Scientist: Which surface does this nanobody cover on its target, rubrerythrin from Lutispora?

The target, possibly a single domain of the protein, is: MNNNPQIEAKNLSILEDQLNYEALAVKKYRQAAQQCTNQELTTICNDAAAKHKAHFDQLLGYLNSHK

The starting nanobody is: QVQLVESGGGLVQAGDSLRLSCAASGRTISDYSMGWFRQALGKEREFVAVIKRRSGSTYYTDSVKGRFTISRDNAKNTVYLQMNSLKPEDTAVYYCARLILIVDPDGEPTFGYLYWGQGTQVTVSS

Modelled complex:
């Protein structure tokens, strides 16, 4: 299916750790946004969550294209 | 390169216990998240239990919680699945796997980059 080389075990461990870090960051910022009573802060937290989601998606895309 | 060899399967009666072993060669199992999956006849392979690399956090499918325990012995480079209170519904080929464990923002475990062993048959009769 994919012509890319398989990922080395060390790099797979790094990807696993970074994917889980980005996913946790998304979760935390979304929770913070739900708890904020200040609209400006809510916007900041949602923007931060979106940036971490984009990082997560990029890392996941790399993982999936190198199976 | 990791090679995984499962053992410990067999024919048992409902209520019995079995311990499955997964011996890894080539690489240290502590470098990987490891798991057990099973496939019953005519069904898709399903998640049973995983143990996360480094932290050792464990996750189980609902139908085995409280009955099955995943563990690892780094000195023996082996992952175990202790299966207690076995039911006929547990009948399946059990596969050891090396994997990427990702817990999504909703707390759901997801799995990628799976390497499988050959499997070991567990049959639980009534």
């Amino acid at each position: 299916m994919n012509n890319n080389p398989q990922i080395e075990a060390k790099n797979l461990s790094i990807l696993e750790d970074q994917l889980n870090y980005e996913a946790l960051a998304v979760k935390k910022y979304r929770q913070a946004a739900q708890q904020c009573t200040n609209q400006e802060l809510t916007t900041i937290c949602n923007d931060a969550a979106a940036k971490h989601k984009a990082h997560f998606d990029q890392l996941l895309g790399y993982l999936n294209s190198h199976k | 390169q990791v090679q995984l060899v499962e053992s410990g399967g067999g024919l048992v009666q409902a209520g019995d216990s079995l311990r499955l072993s997964c011996a890894a060669s080539g690489r240290t199992i502590s470098d990987y998240s490891m798991g057990w999956f099973r496939q019953a006849l005519g069904k898709e392979r399903e998640f049973v239990a995983v143990i996360k690399r480094r932290s050792g956090s464990t996750y189980y499918t609902d139908s085995v919680k409280g009955r099955f325990t995943i563990s690892r012995d780094n000195a023996k480079n082996t992952v175990y699945l202790q299966m207690n209170s076995l039911k006929p519904e547990d009948t399946a080929v059990y596969y050891c796997a090396r994997l990427i464990l990702i817990v999504d923002p909703d707390g759901e475990p997801t799995f990628g980059y799976l390497y499988w062993g050959q499997g070991t048959q567990v049959t639980v009769s009534s």

Colleague: It covers a mostly helical face. The binder's CDR2 meets the target's acidic Glu16 and Asp17, while CDR3 lies across the target's Leu12, Leu19 and Phe56 and hydrogen-bonds to its Asn20. Numbering runs sequentially along each chain, without an antibody scheme. All structures here are predicted, and the binding outcomes are computed from them rather than measured.

Scientist: The first round changes binder Leu99 to Phe and Val103 to Ile. Leu99 grazes target Glu16, and the Val103 backbone bonds to target Asn20. What happens?

Colleague: The predicted effect is positive, and both replacements carry forward. Phe99 has no stable target contact, Ile103 keeps the backbone bond, and binder Arg27 gains bonds to target Gln6 and Ile7. Other bonds are lost, so the contacts don't clearly explain the gain.

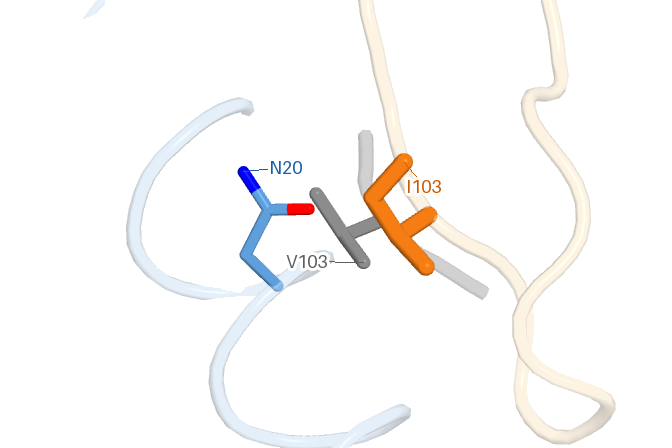
Val103 to Ile beside target Asn20, with the old side chain gray, the new one orange and target residues blue. Here and below, any dashes link polar atoms that lie close in one sampled model; only those that persist from model to model count as bonds in the text.

Scientist: From there, what about binder Arg53 to Leu and Leu114 to Ile? Arg53 bonds to target Ser13 and forms a salt bridge with target Glu16; Leu114 brushes target Lys67.

Colleague: That is predicted to impair binding. Neither new residue holds a contact. Leucine probably suits the acidic patch poorly, although binder Lys52 picks up a bridge to Glu16.

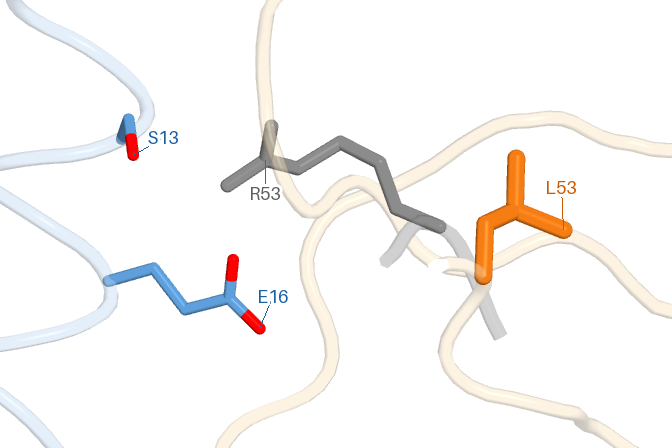
Arg53 to Leu, with target Ser13 and Glu16.

Scientist: And binder Arg98 to Lys with Tyr113 to Phe? Arg98 skims target Gln6 and Lys67. Tyr113 nestles among target Ile7, Leu12, Leu63, His66 and Lys67, bonding to the Ile7 backbone and to target Asn64.

Colleague: The calculation disfavors it. Lys98 has no lasting contact, and Phe113 retains only His66 and Lys67. The hydroxyl may have anchored the ring, though neither replacement is tested alone.

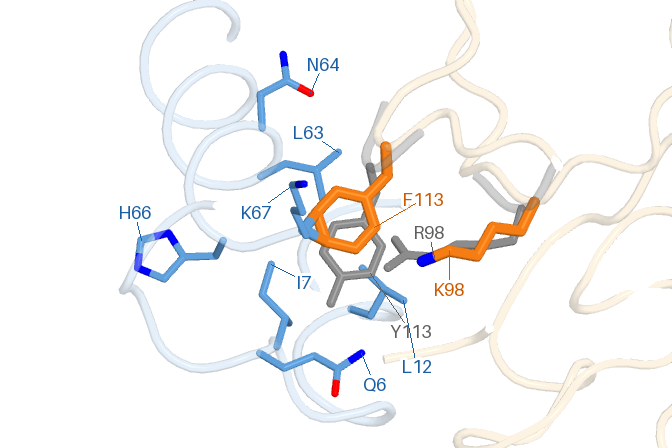
Tyr113 to Phe and Arg98 to Lys, with target residues including Ile7, His66 and Lys67.

Scientist: Next come binder Arg54 to Tyr and Ile103 to Val. Arg54 bonds to target Ser13 and pairs with target Glu16 and Asp17; Ile103 has its backbone bond to target Asn20.

Colleague: This is a predicted loss. Val103 preserves that bond, but Tyr54 only grazes Ser13 and Glu16. A bulky ring may fit this polar spot badly.

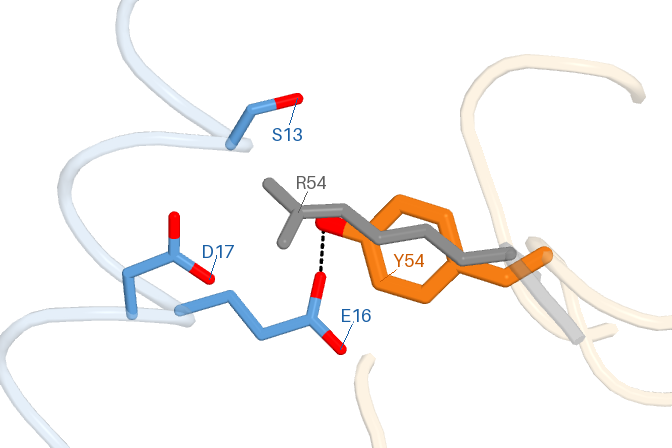
Arg54 to Tyr near target Ser13, Glu16 and Asp17.

Scientist: What of binder Leu101 to Glu and Ile103 to Leu? Leu101 lightly touches target Glu16 and Asn20, and Ile103 bonds to the latter.

Colleague: The design is predicted to bind more weakly. Both positions keep their contacts, while binder Arg53 and Arg54 loosen on target Ser13. Repulsion between the new glutamate and Glu16 is a plausible cause.

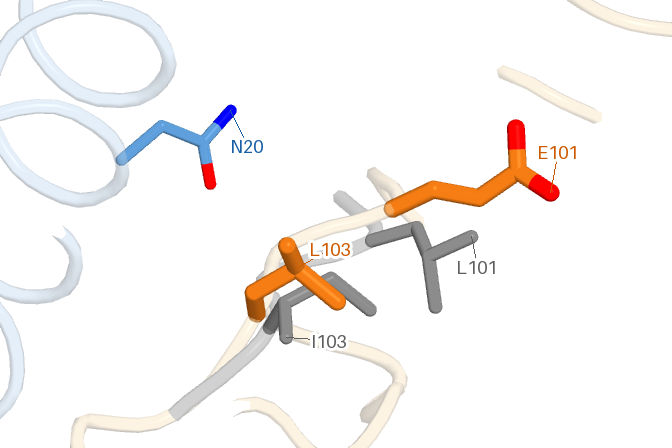
Ile103 to Leu and Leu101 to Glu, with target Asn20.

Scientist: Suppose the replacements are binder Ile103 to Val and Thr110 to Asn. Ile103 bonds to target Asn20, while Thr110 has no regular partner.

Colleague: Predicted binding is essentially unchanged, and neither is kept. Asn110 just reaches target Leu60. Val103 retains the bond, which uses the backbone and so probably tolerates a similar side chain.

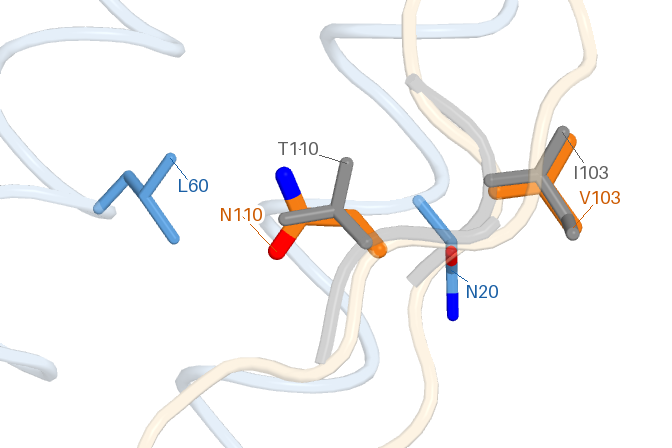
Ile103 to Val and Thr110 to Asn, with target Asn20 and Leu60.

Scientist: How about binder Ile100 to Val with Tyr113 to Phe? Ile100 rests against target Leu12 and Glu16, and Tyr113 reaches from target Ile7 to Lys67.

Colleague: The predicted effect is negative. Val100 keeps the same partners, but Phe113 contacts only Leu12 and Lys67 and makes no hydrogen bond. Suspicion again falls on the missing hydroxyl.

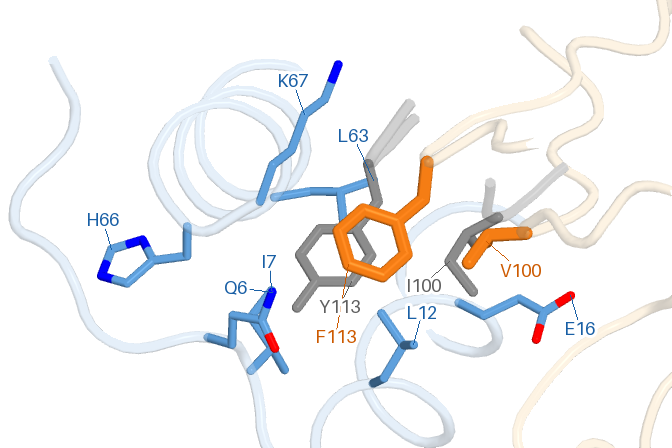
Tyr113 to Phe and Ile100 to Val, with target residues including Ile7, Leu12, Glu16 and Lys67.

Scientist: Then binder Arg27 to Ile and Arg54 to Ser? Arg27 bonds to target Gln6 and Ile7, and Arg54 engages target Ser13, Glu16 and Asp17.

Colleague: The calculation finds little difference, so the best design so far stands. Ile27 merely brushes Gln6, and Ser54 has no persistent contact. Both arginines appear dispensable, perhaps because exposed polar contacts gain little over contacts with water.

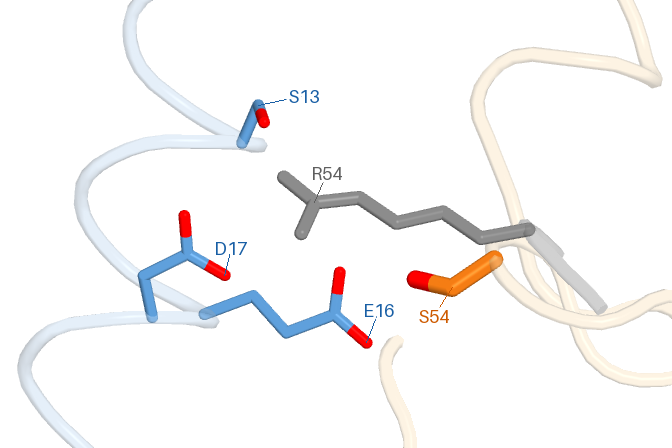
Arg54 to Ser beside target Ser13, Glu16 and Asp17.

Scientist: What follows from binder Asp31 to Ser and Leu114 to Pro? Asp31 leans on target Ala9, and Leu114 skims target Lys67.

Colleague: The predicted effect is neutral, and neither carries forward. Both new residues lack stable contacts. Bonds gained by binder Arg53 and Leu101 may offset those lost by binder Arg27 and Arg54.

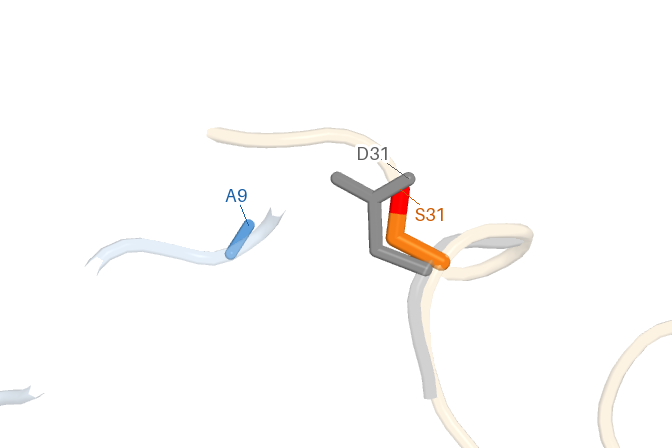
Asp31 to Ser near target Ala9, with the old binder laid onto the new pose.

Scientist: Now take binder Gly112 to Tyr and Tyr113 to Arg. Gly112 hardly reaches target Leu63 and Asn64, while Tyr113 has its broad packing and bonds to target Ile7 and Asn64.

Colleague: The pair is predicted to improve binding and joins the best design so far. Tyr112 lies against target Leu63, Asn64 and Lys67, bonding to Asn64. Arg113 meets target Gln6 and Leu12 and bonds to the Ile7 backbone. The new ring seems to take over packing while arginine supplies a hydrogen-bond donor, but their contributions can't be separated.

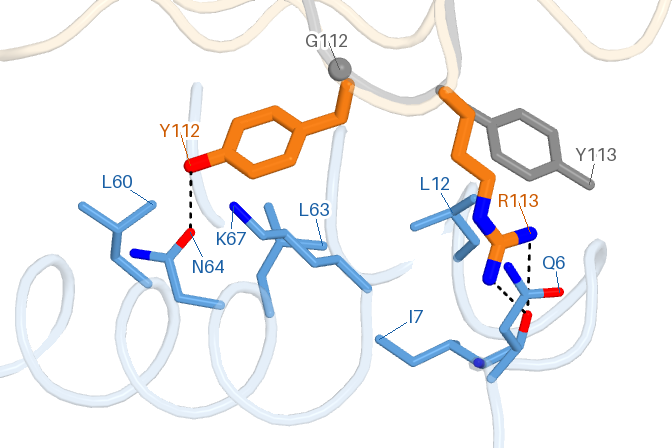
Gly112 to Tyr and Tyr113 to Arg near target Ile7, Leu12, Leu63 and Asn64, with the old binder laid onto the new pose.

Scientist: On that design, what about binder Arg54 to Gly and Leu101 to Phe? Arg54 now pairs with target Asp17, and the Leu101 backbone bonds to target Asn20.

Colleague: The calculation favors this, and both are kept. Gly54 has no steady partner, while the Phe101 backbone bonds to target Glu16 as well as Asn20. Binder Tyr32 gains target Leu12, and binder Ser33 bonds to Glu16. The ring may help by settling the loop, though glycine could also contribute.

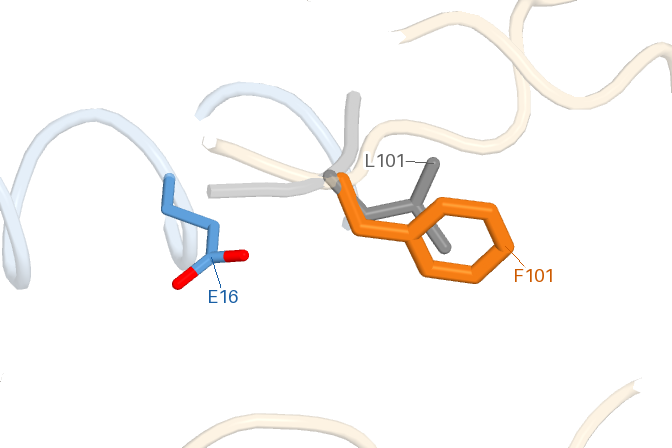
Leu101 to Phe, with target Glu16.

Scientist: Next are binder Phe101 to Leu and Arg113 to Lys. Phe101 has those backbone bonds; Arg113 now bonds to the backbone of target Leu63 and His66 and lies against target Lys67.

Colleague: Weaker binding is predicted. Leu101 keeps its bonds, while Lys113 touches Leu63 but bonds only to His66. Lysine may bridge backbone groups less well than arginine's broad tip, but losing the ring could matter too.

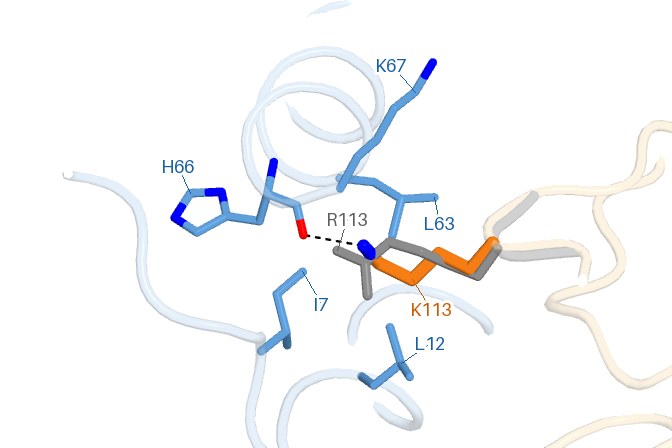
Arg113 to Lys, with target residues including Leu63, His66 and Lys67.

Scientist: Starting from those same contacts, what if binder Phe101 to Leu comes with Arg113 to Tyr?

Colleague: There is a large predicted loss. Leu101 again keeps its bonds, but Tyr113 finds no stable contact. Tyrosine packs well here when its neighbor is glycine, so binder Tyr112 may now occupy room it needs.

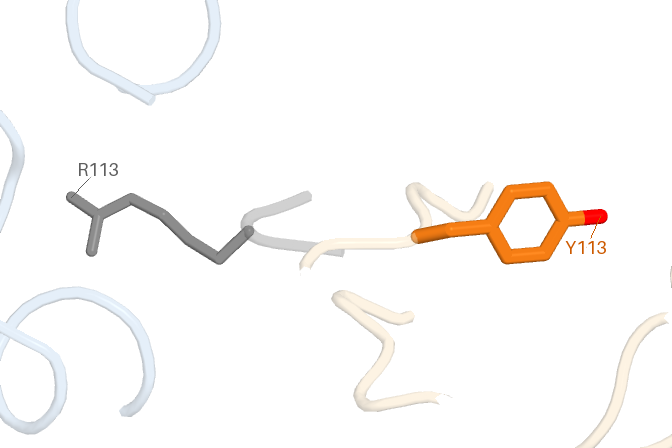
Arg113 to Tyr, with the old binder laid onto the new pose.

Scientist: And binder Phe101 to Leu with Ile102 to Leu? Beside Phe101's backbone bonds, Ile102 sits against target Glu16, Leu19, Asn20 and Phe56.

Colleague: This is strongly disfavored by the calculation. No reliable pose emerges, so the new contacts are unknown. Since other Leu101 designs do dock, I suspect this site needs isoleucine's particular branching.

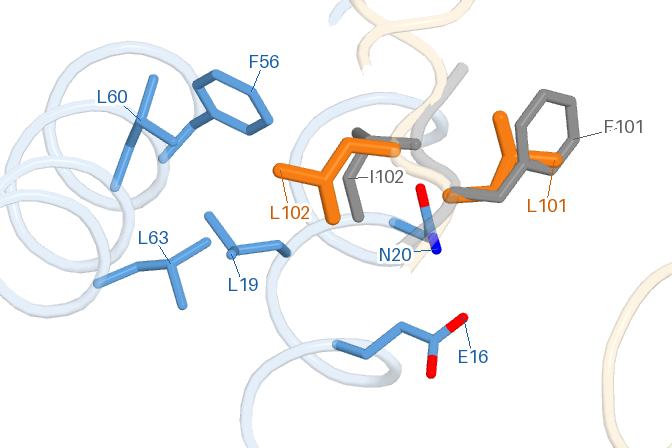
Ile102 to Leu and Phe101 to Leu, with target residues including Leu19, Asn20 and Phe56.

Scientist: What about binder Ser33 to Tyr and Phe101 to Gln? Both old residues bond to target Glu16, and Phe101 also to target Asn20.

Colleague: The predicted effect is strongly negative. The pose shifts, Tyr33 holds no contact, and Gln101 retains only the Asn20 bond. A large ring in serine's place may displace the binder, though glutamine may share the blame.

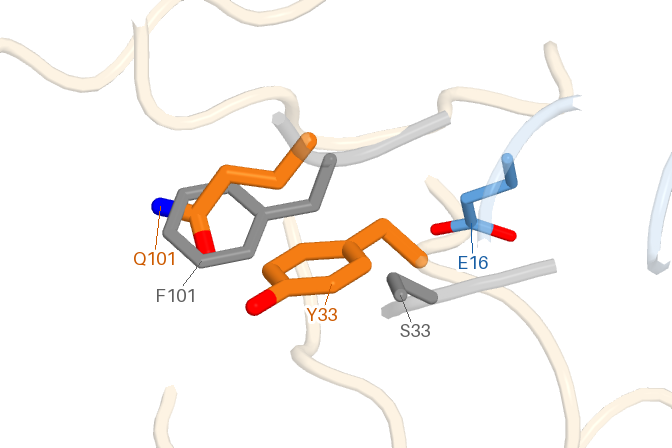
Phe101 to Gln and Ser33 to Tyr near target Glu16.

Scientist: How do binder Phe101 to Lys and Ile102 to Val fare? Both old residues meet target Glu16 and Asn20, and Ile102 also covers target Leu19 and Phe56.

Colleague: They are predicted to impair binding severely, with no trustworthy pose to inspect. Valine may underfill the hydrophobic site, or lysine may unsettle the loop.

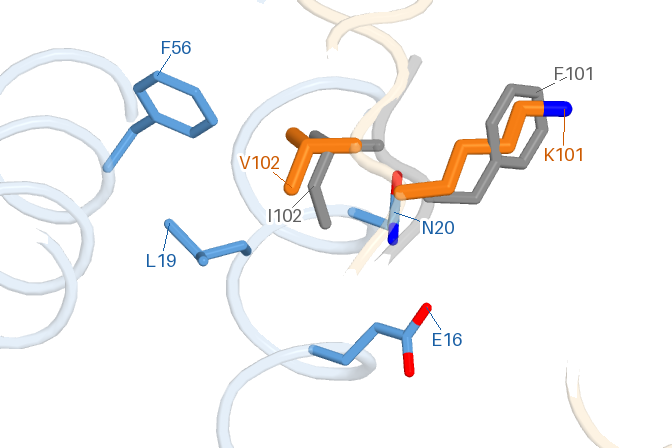
Ile102 to Val and Phe101 to Lys, with target Glu16, Leu19, Asn20 and Phe56.

Scientist: Consider binder Ile100 to Ser with Phe101 to Leu. Ile100 presses on target Leu12 and Glu16, next to Phe101's backbone bonds.

Colleague: That gives a predicted loss. Leu101 keeps the bonds, Ser100 touches only Leu12, and binder Tyr32 loses that same leucine. Serine is probably too small and polar here, although its effect isn't isolated.

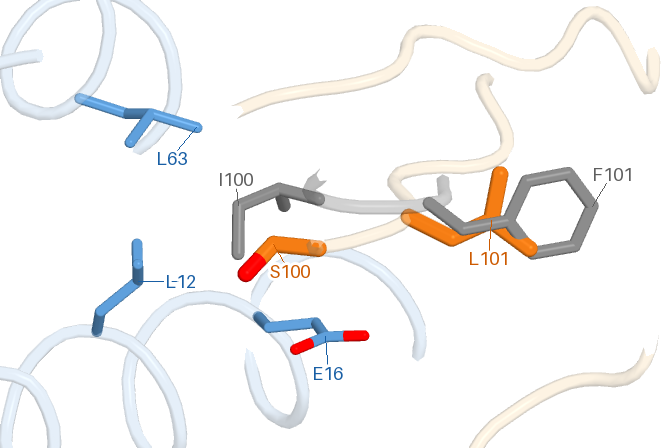
Phe101 to Leu and Ile100 to Ser, with target Leu12, Glu16 and Leu63.

Scientist: And binder Ile100 to Tyr with Ile103 to Thr? Ile100 covers target Leu12 and Glu16, and Ile103 bonds to target Asn20.

Colleague: The calculation disfavors the pair. Those contacts survive, but binder Tyr32 loses Leu12, and binder Asp106 loses its salt bridge to target Arg30. Either replacement might nudge the loop out of place.

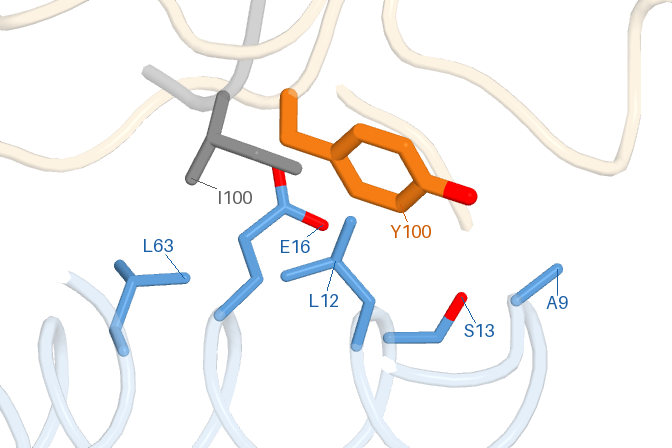
Ile100 to Tyr, with target residues including Leu12, Ser13 and Glu16.

Scientist: What of binder Ile100 to Trp and Arg113 to Trp? Ile100 has that same packing, and Arg113 holds target Leu63, His66 and Lys67.

Colleague: This design is predicted to bind more weakly. Trp100 adds target Ser13, and Trp113 spreads over target Asn3, Asn4, Pro5, Leu12 and Lys67 without arginine's hydrogen bonds. Binder Ser33 also loses target Glu16. The extra packing apparently fails to repay what it disrupts.

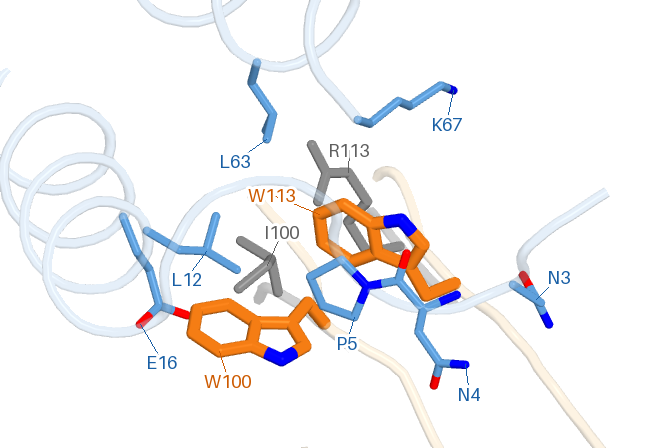
Arg113 to Trp and Ile100 to Trp, with target residues including Pro5, Leu12, Glu16 and Lys67.

Scientist: Which design comes out best overall?

Colleague: The one combining binder Arg54 to Gly, Leu99 to Phe, Leu101 to Phe, Val103 to Ile, Gly112 to Tyr and Tyr113 to Arg. It is predicted to bind far more tightly than the start, with moderate confidence in its modelled interface.

Its sequence is: QVQLVESGGGLVQAGDSLRLSCAASGRTISDYSMGWFRQALGKEREFVAVIKRGSGSTYYTDSVKGRFTISRDNAKNTVYLQMNSLKPEDTAVYYCARFIFIIDPDGEPTFYRLYWGQGTQVTVSS

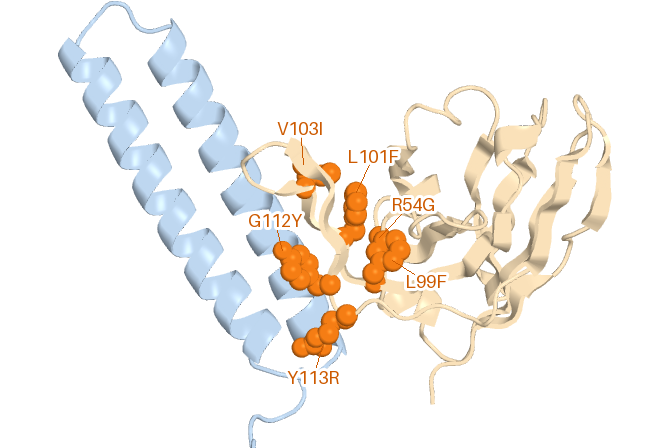
The whole final complex, with the target pale blue, the binder pale orange and side chains that differ from the start as orange spheres.

Scientist: So what does this target want from a binder?

Colleague: The predictions favor a closely fitted hydrophobic CDR3. Binder Ile100 covers target Leu12, binder Ile102 covers target Leu19 and Phe56, and the backbones of binder Phe101 and Ile103 bond to target Asn20. Further along, they favor an aromatic residue, binder Tyr112, on target Leu60, Leu63 and Asn64, beside binder Arg113 donating hydrogen bonds to the target's backbone. Around target Glu16, they favor keeping the binder's small Ser33 and positive Arg53, whereas binder position 54 can be small and uncharged.

In the binder, they argue against shrinking or enlarging Ile100, reshaping Ile102, putting charge at 101, adding rings at 33 or 54, and placing a second aromatic at 113 beside Tyr112. Because the replacements come in pairs, each single-position preference remains an inference.